# Tuning a nanobody against a HicB family protein

A histidine on a β-strand marks this site on a HicB family protein from the Terrabacteria group, with acidic residues to one side and a helix to the other. The binder is a 112-residue nanobody. Nothing here was measured: all structures and binding effects are computed predictions.

Target sequence: MLTYKGYHAKVSFDEEDGLFVGEVFGINDSLNFHGRSVDELTASFHDCIDNYLDACAKFHKNPDKEFKGSFNIRIPSDLHRRLALEATRKNLSLNQFIKNTLSQAVPERAQV

Starting nanobody: EVQLVESGGGLVQAGGSLRLSCVASGIDVQYSYLAWYRQPPGNERDWVATIGYIKPYYADSVKGRFTVSRDNAKNTLYLQMNSLEPEDTATYYCWDQRTNIWGQGTLVTVSS

Structure prediction before any mutation:
């Protein structure tokens, strides 16, 4: 995972084109880049972020910040119903139940 | 010299459709990260959609209604907008992430 100026990017390899492909995540805007080497990929990432920040400054837009702790998902209506019912059974709000469930799925590393 | 020119904006009734075009010169649309942004009157410029290297990306507010595509022979990016709502009223801009070049915008007005 690449990091630059507080932004994080996932990197994958596209076998068909022989490229490393990067996607900035944790923000709403879509920022993407690629390179054929680690050096080229890293330079592309830095340019991507610098260009985004420059554009935001030019138009007086606040740059989208990493991970606000809130996001939207689209789920089947039956799953939504089942989540709401289970939250009620456990005497939790829907948000509390979903948060607890997600925390179990992506646990923090144990601090020893 | 990189240039992006948007067109296809206009006045449309709610529920209607429009297709926006962004004609590029000085870059190859096939290998570019081009994005659509929009600026509602009196508001910040917000991300709408990006034609990424691997797949297209959409803001949650437009998923299922808008489709981004490209025509490599015409070096043109398209934004197909369906089921338009008054909240979609904005000036729509095309942005090339790598060169940090913006188009001049095309106004879309959606009336009740």
């Amino acid at each position: 995972m690449l990091t630059y100026k507080g932004y994080h990017a996932k990197v994958s390899f596209d076998e068909e084109d022989g490229l490393f492909v990067g996607e900035v995540f944790g923000i709403n805007d879509s920022l993407n880049f690629h390179g054929r080497s680690v050096d080229e990929l890293t330079a592309s990432f830095h340019d991507c972020i610098d260009n985004y920040l420059d554009a935001c400054a030019k138009f007086h837009k606040n740059p989208d910040k990493e991970f606000k702790g809130s996001f939207n998902i689209r789920i089947p209506s039956d799953l939504h119903r089942r989540l709401a019912l289970e939250a009620t059974r456990k005497n939790l709000s829907l948000n509390q139940f979903i948060k607890n469930t997600l925390s179990q799925a992506v646990p923090e590393r144990a601090q020893v | 010299e990189v240039q992006l020119v948007e067109s296809g904006g206009g006045l449309v009734q709610a529920g209607g459709s429009l297709r926006l075009s962004c004609v590029a010169s000085g870059i190859d649309v096939q290998y570019s990260y081009l994005a659509w942004y929009r600026q509602p009157p009196g508001n910040e410029r917000d991300w709408v959609a990006t034609i990424g290297y691997i797949k297209p990306y959409y803001a949650d507010s437009v998923k299922g209604r808008f489709t981004v595509s490209r025509d490599n022979a015409k070096n043109t990016l398209y934004l197909q907008m369906n089921s338009l709502e008054p909240e979609d009223t904005a000036t729509y801009y095309c942005w090339d992430q790598r060169t940090n070049i913006w188009g001049q915008g095309t106004l879309v007005t959606v009336s009740s």

Numbering is sequential along each chain and follows no antibody scheme. Initially, the nanobody's CDR1 and CDR2 face the target strands around His34, CDR3 reaches the helix bearing Asn51 and Asp54, and the framework meets the loops. Every mutation is in the nanobody, and each step is compared with the current lead, beginning with this design.

## Step 1: Q97K

Q97K is predicted to be strongly deleterious. Gln97 in CDR3 rests against target Leu31 and Cys48 and hydrogen-bonds to the backbone of target Asn32, while its own backbone bonds to target Asn51. The lysine variant has no reliable pose. A charge probably suits this partly nonpolar spot less than a neutral amide.

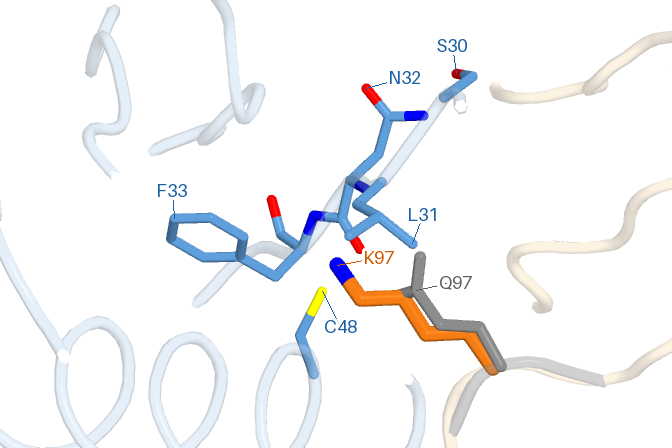
Q97K overlaid on the earlier pose near target Leu31, Asn32 and Cys48, with the old side chain gray, the new one orange and target residues blue. In every panel, a dashed line is a polar contact in that particular model; the description keeps to bonds found in a majority of the models.

## Step 2: W95F + R98Y

W95F + R98Y ranks far worse. In the lead, CDR3's Trp95 lies against target Leu31, Tyr52 and Ala55, and Arg98 bonds to target Asn51 through its backbone. The variant cannot be placed confidently. A smaller ring at 95 may leave that patch underfilled, but either mutation could be responsible.

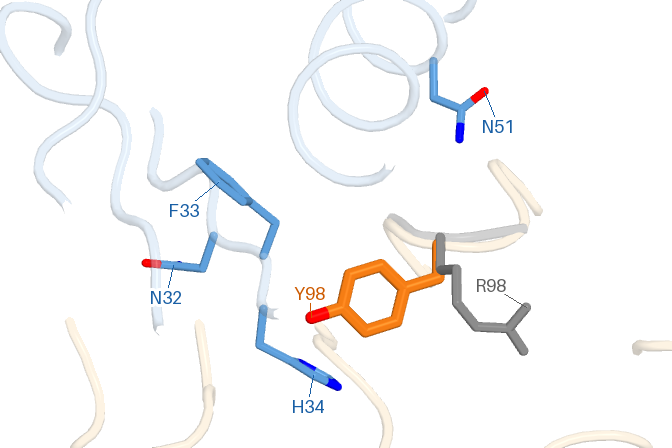
R98Y overlaid on the earlier pose near target Phe33, His34 and Asn51.

## Step 3: S32A + N100Q

With S32A + N100Q, the modelled interaction gets weaker. Ser32 in CDR1 has no consistent target contact, whereas Asn100 in CDR3 sits against target Asn51 and hydrogen-bonds to target Asp54. A longer amide might overshoot its partner, although the pose is uncertain and the serine's role is not isolated.

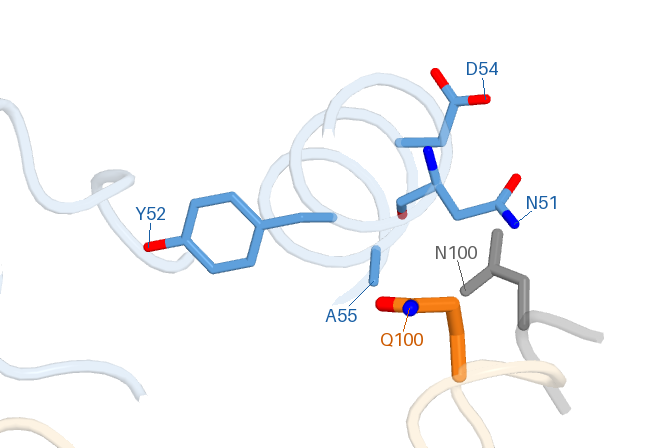
N100Q beside target Asn51, Asp54 and Ala55.

## Step 4: I54M + N100Q

I54M + N100Q ranks much worse. Ile54 in CDR2 only grazes target Asp14 and Val21, and methionine offers that acid no polar partner. No dependable pose emerges. Both glutamine-containing pairs lose ground, which casts suspicion on N100Q without settling the matter.

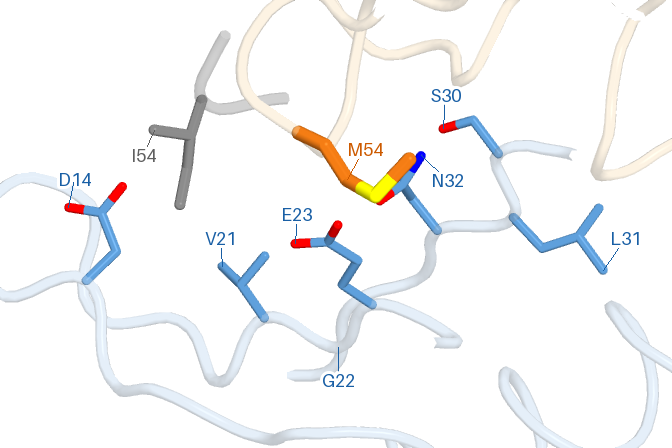
I54M overlaid on the earlier pose near target Asp14, Val21 and Glu23.

## Step 5: Y53F

Y53F is predicted to be neutral. Tyr53 in CDR2 hydrogen-bonds to target Asp17 and covers target Leu19 and Val21. Phenylalanine gives up these contacts and leans on target His34 instead. The exchange suggests that the hydroxyl is dispensable when the ring finds another surface. The lead keeps tyrosine.

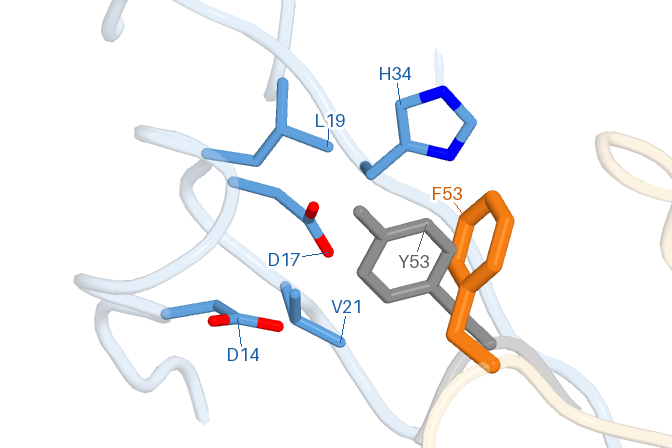
Y53F among target Asp17, Leu19, Val21 and His34.

## Step 6: Y31W + N100K

The modelled interaction becomes far weaker with Y31W + N100K. Tyr31 in CDR1 merely brushes target His34, so a larger ring has little existing contact to build on. Lysine replaces the amide that bonds to target Asp54. With no trustworthy pose, the two effects cannot be separated.

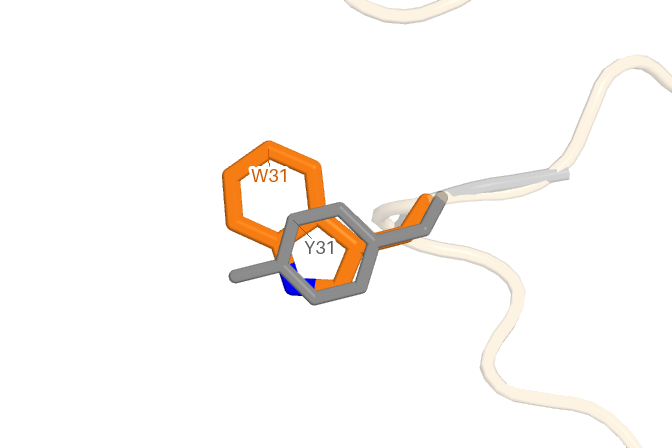
Y31W overlaid on the earlier pose, with no target residue close enough to draw.

## Step 7: Y33T + N100I

Y33T + N100I is predicted to be highly deleterious. The nanobody's Tyr33, in CDR1, spans target Asn32, Phe33 and His34, hydrogen-bonding to the Phe33 backbone and to His34. Threonine is probably too short to cover this strand, and isoleucine cannot reproduce the side-chain bond to target Asp54. The variant has no well-defined pose.

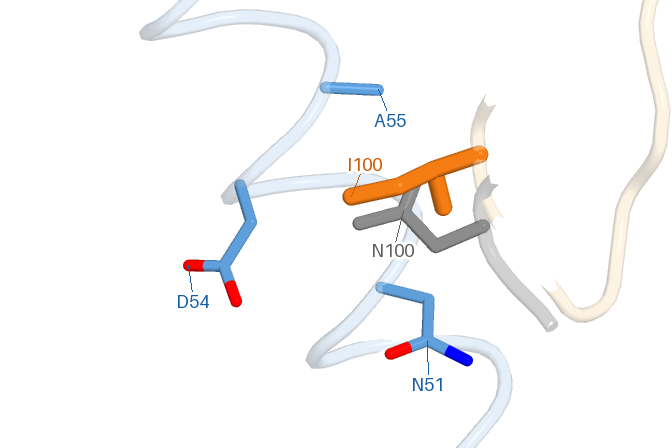
N100I beside target Asn51, Asp54 and Ala55.

## Step 8: Y57R

Y57R ranks better. Tyr57 in CDR2 lies against target Glu23 and Ser30. Arginine keeps the Ser30 contact and forms a salt bridge with Glu23, while the nanobody's Ile54 gains contact with target Asn32. Pairing an acid that previously faced a neutral ring is the likely benefit. This variant becomes the current lead.

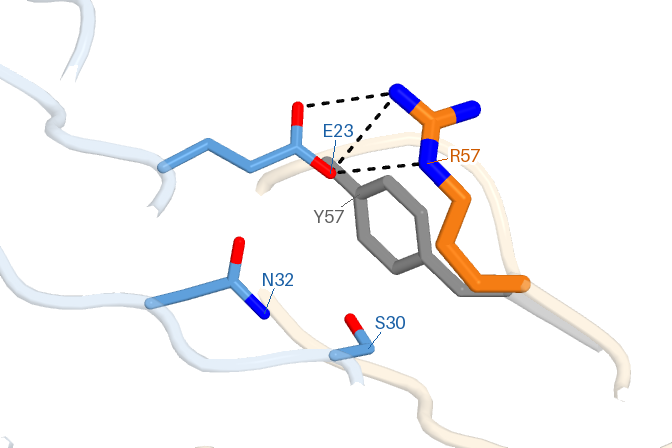
Y57R beside target Glu23, Ser30 and Asn32.

## Step 9: I54T + R98I

The modelled interaction gets stronger with I54T + R98I. Ile54 had been resting on target Glu23 and Asn32, while the smaller threonine only skims target Val21 and Asn32. Ile98 preserves the bond to target Asn51, since that comes from the backbone. Elsewhere, Trp95 gains contact with target Asn51 and Gln97 loses target Cys48. These shifts do not clearly explain the gain, and both mutations are carried forward.

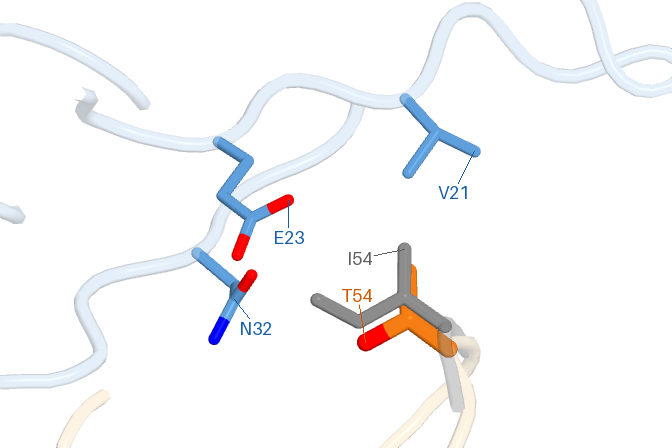
I54T near target Val21, Glu23 and Asn32.

## Step 10: Y33W + T50Y

Y33W + T50Y ranks far below the current lead. Tyr33 already lies against the target strand, and Thr50 in CDR2 touches target Ser30. Enlarging both may crowd the interface, though no convincing pose is available to show it.

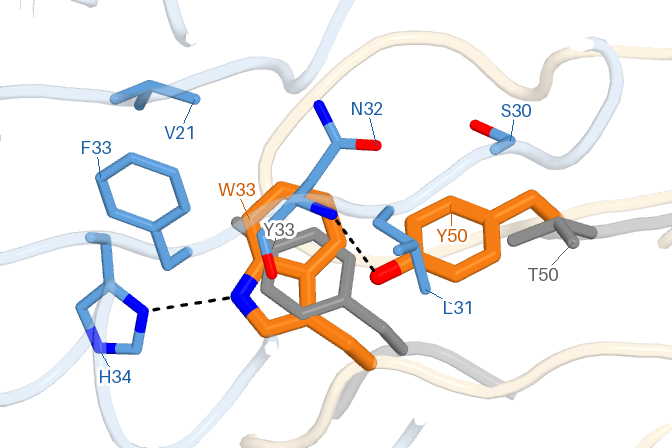
Y33W + T50Y near target Ser30, Asn32, Phe33 and His34.

## Step 11: N100V

N100V is predicted to be strongly deleterious. Valine touches target Ala55 in place of the asparagine's contacts with Asn51 and Asp54, and the pose shifts. Thr54 gains target Val21, but Tyr33 loses its bond to the target Phe33 backbone, and framework Tyr37 and Glu44 lose contacts with target Asp29 and Lys61, respectively. Asn100 appears to help position the whole nanobody.

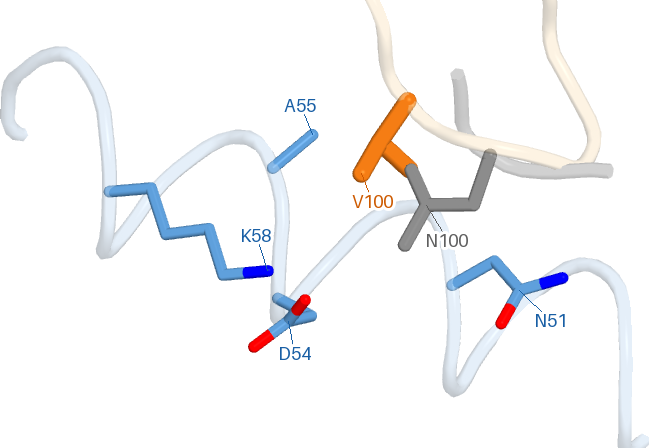
N100V near target Asn51, Asp54 and Ala55.

## Step 12: Y53H + N100D

Y53H + N100D ranks worse. His53 retains the contacts that tyrosine now makes with target Leu19 and His34, and adds a hydrogen bond to target Asp17. Gln97 also gains a bond to the target Ser30 backbone. Asp100, however, brings a negative charge close to target Asp54, and repulsion plausibly outweighs the new bonds.

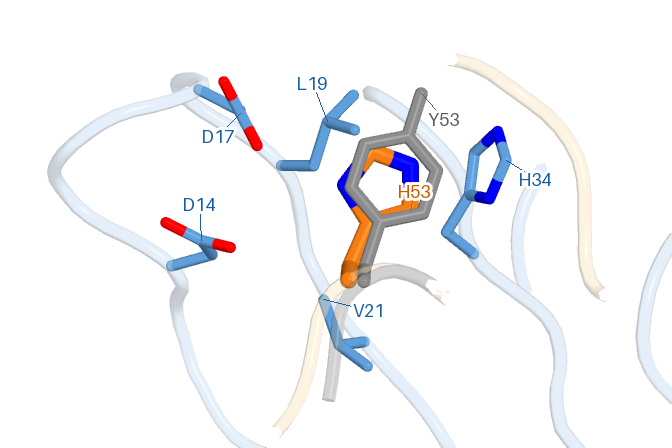
Y53H among target Asp17, Leu19 and His34.

## Step 13: Y33R + Q97S

Y33R + Q97S makes the modelled interaction much weaker. Arginine removes the ring lying on target Asn32 and Phe33, and serine may be too short to reach the target Asn32 backbone as glutamine does. Either loss could explain why no reliable pose is found.

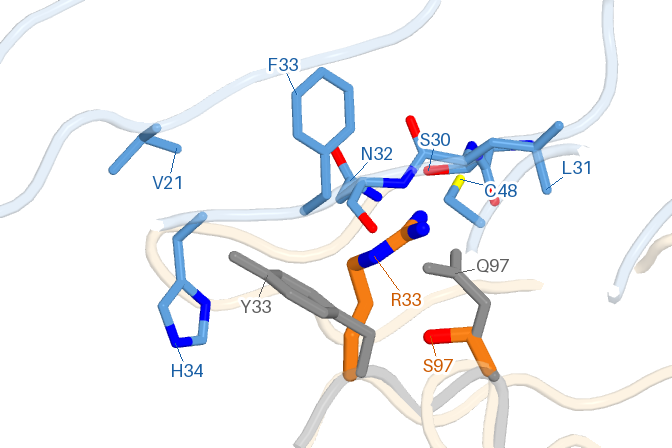
Y33R + Q97S overlaid on the earlier pose near target Leu31, Asn32, Phe33 and His34.

## Step 14: N100D

N100D alone is predicted to be deleterious. Aspartate is nearly the same shape as asparagine and stays against target Asn51, but the hydrogen bond to target Asp54 gives way to neighboring like charges. This mutation could therefore account for the decline in step 12.

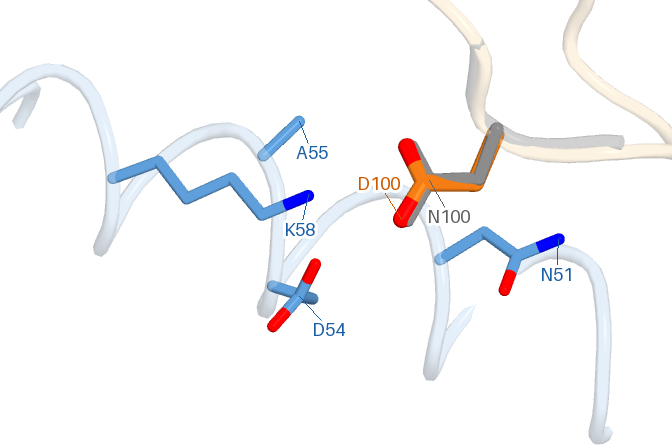
N100D beside target Asn51 and Asp54.

## Step 15: Q97S + N100D

Q97S + N100D ranks far worse. The pair removes the CDR3 amides that bond to the target's Asn32 backbone and Asp54, and the pose becomes uncertain. The drop exceeds that of N100D alone, suggesting that Gln97 makes its own contribution.

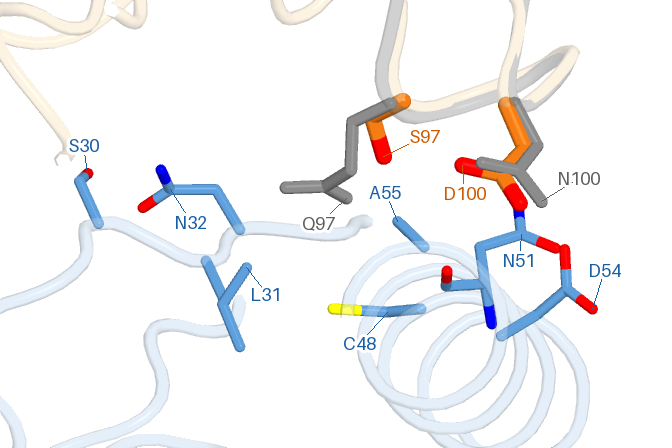
Q97S + N100D overlaid on the earlier pose near target Asn32, Asn51 and Asp54.

## Step 16: N100K

For N100K, the predicted effect is strongly deleterious. Lysine keeps contact with target Asn51 and forms a salt bridge with target Asp54. Trp95 trades target Asn51 for Ala55, Gln97 regains target Cys48, and Glu44 loses target Lys61. The contacts do not explain so large a penalty, but complementary charge is evidently insufficient here. The position seems to need asparagine's compact, neutral, polar group.

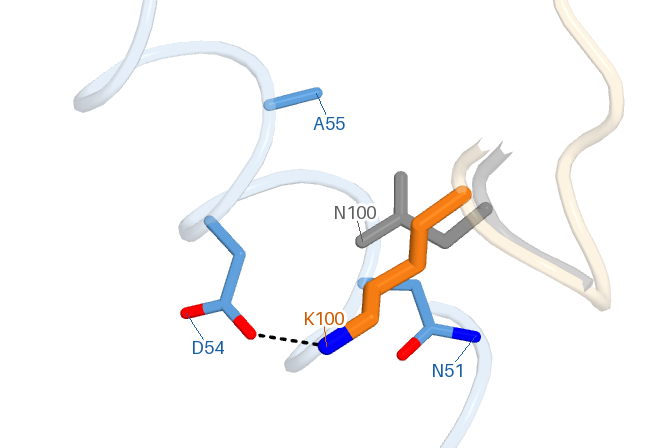
N100K beside target Asn51, Asp54 and Ala55.

## Step 17: Y33F + T54K

Y33F + T54K is predicted to be beneficial. The nanobody's new Phe33 loses the tyrosine's hydrogen bonds but still covers target Asn32, Phe33 and His34. Where threonine made only glancing contact, Lys54 forms salt bridges with target Asp14, Glu16 and Asp17. Tyr53 leaves target His34, meets Asp14 and Val21, and bonds to Asp17. Engaging the acidic cluster is a plausible source of the gain, although neither mutation is tested alone. Both enter the current lead.

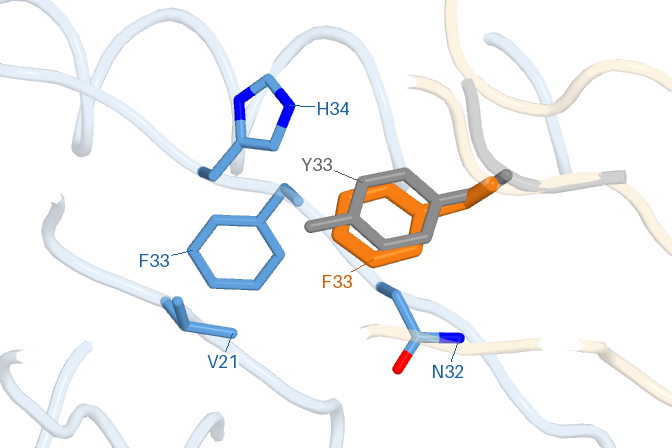
Y33F against target Asn32, Phe33 and His34.

## Step 18: K54N + N100K

K54N + N100K ranks much worse, and the nanobody adopts a different pose. Position 54 abandons the acidic cluster, with the asparagine now bonding to target Ser44 and, through its backbone, to target His34. Lys100 pairs with target Asp29 instead of meeting the helix. Losing both sets of original contacts probably allows the rearrangement.

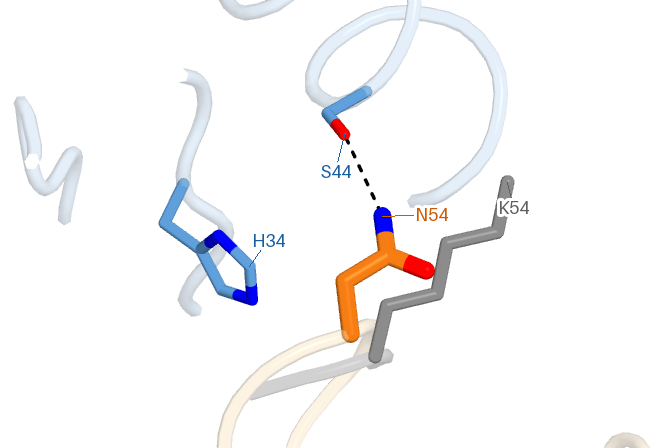
K54N near target His34 and Ser44, with the earlier nanobody overlaid on the new pose.

## What the target asks of a binder

The best design comes from step 17 and carries Y33F + I54K + Y57R + R98I relative to the start. It ranks far better than the starting nanobody, and its predicted interface is moderately confident.

Final nanobody: EVQLVESGGGLVQAGGSLRLSCVASGIDVQYSFLAWYRQPPGNERDWVATIGYKKPRYADSVKGRFTVSRDNAKNTLYLQMNSLEPEDTATYYCWDQITNIWGQGTLVTVSS

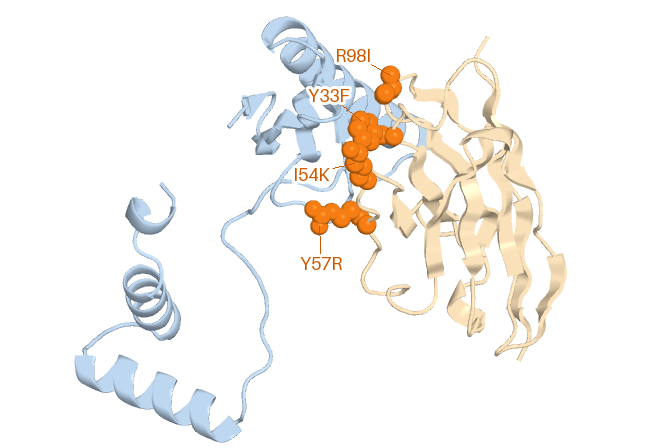
The final complex, with the target pale blue, the nanobody pale orange and side chains that differ from the start as orange spheres.

The predictions favor positive side chains in CDR2: arginine at 57 for target Glu23, and lysine at 54 for target Asp14, Glu16 and Asp17. They favor an aromatic ring at 53 and a phenylalanine-sized ring at 33 over the target strands, with neither hydroxyl appearing essential.

In CDR3, they favor keeping Gln97 for the target backbone and Asn100 for target Asn51 and Asp54. Trp95 is worth retaining against target Leu31 and Tyr52, though it is only changed in a pair. Position 98 binds through its backbone in the models and accepts arginine or isoleucine. Framework Tyr37, Glu44, Arg45, Trp47 and Trp102 complete the modelled interface but remain untested.

The changes to avoid are charged or hydrophobic replacements at 100, lysine or serine at 97, and, less certainly, extra bulk at 33 and 50 together. A nearby target acid does not guarantee that a positive side chain will help.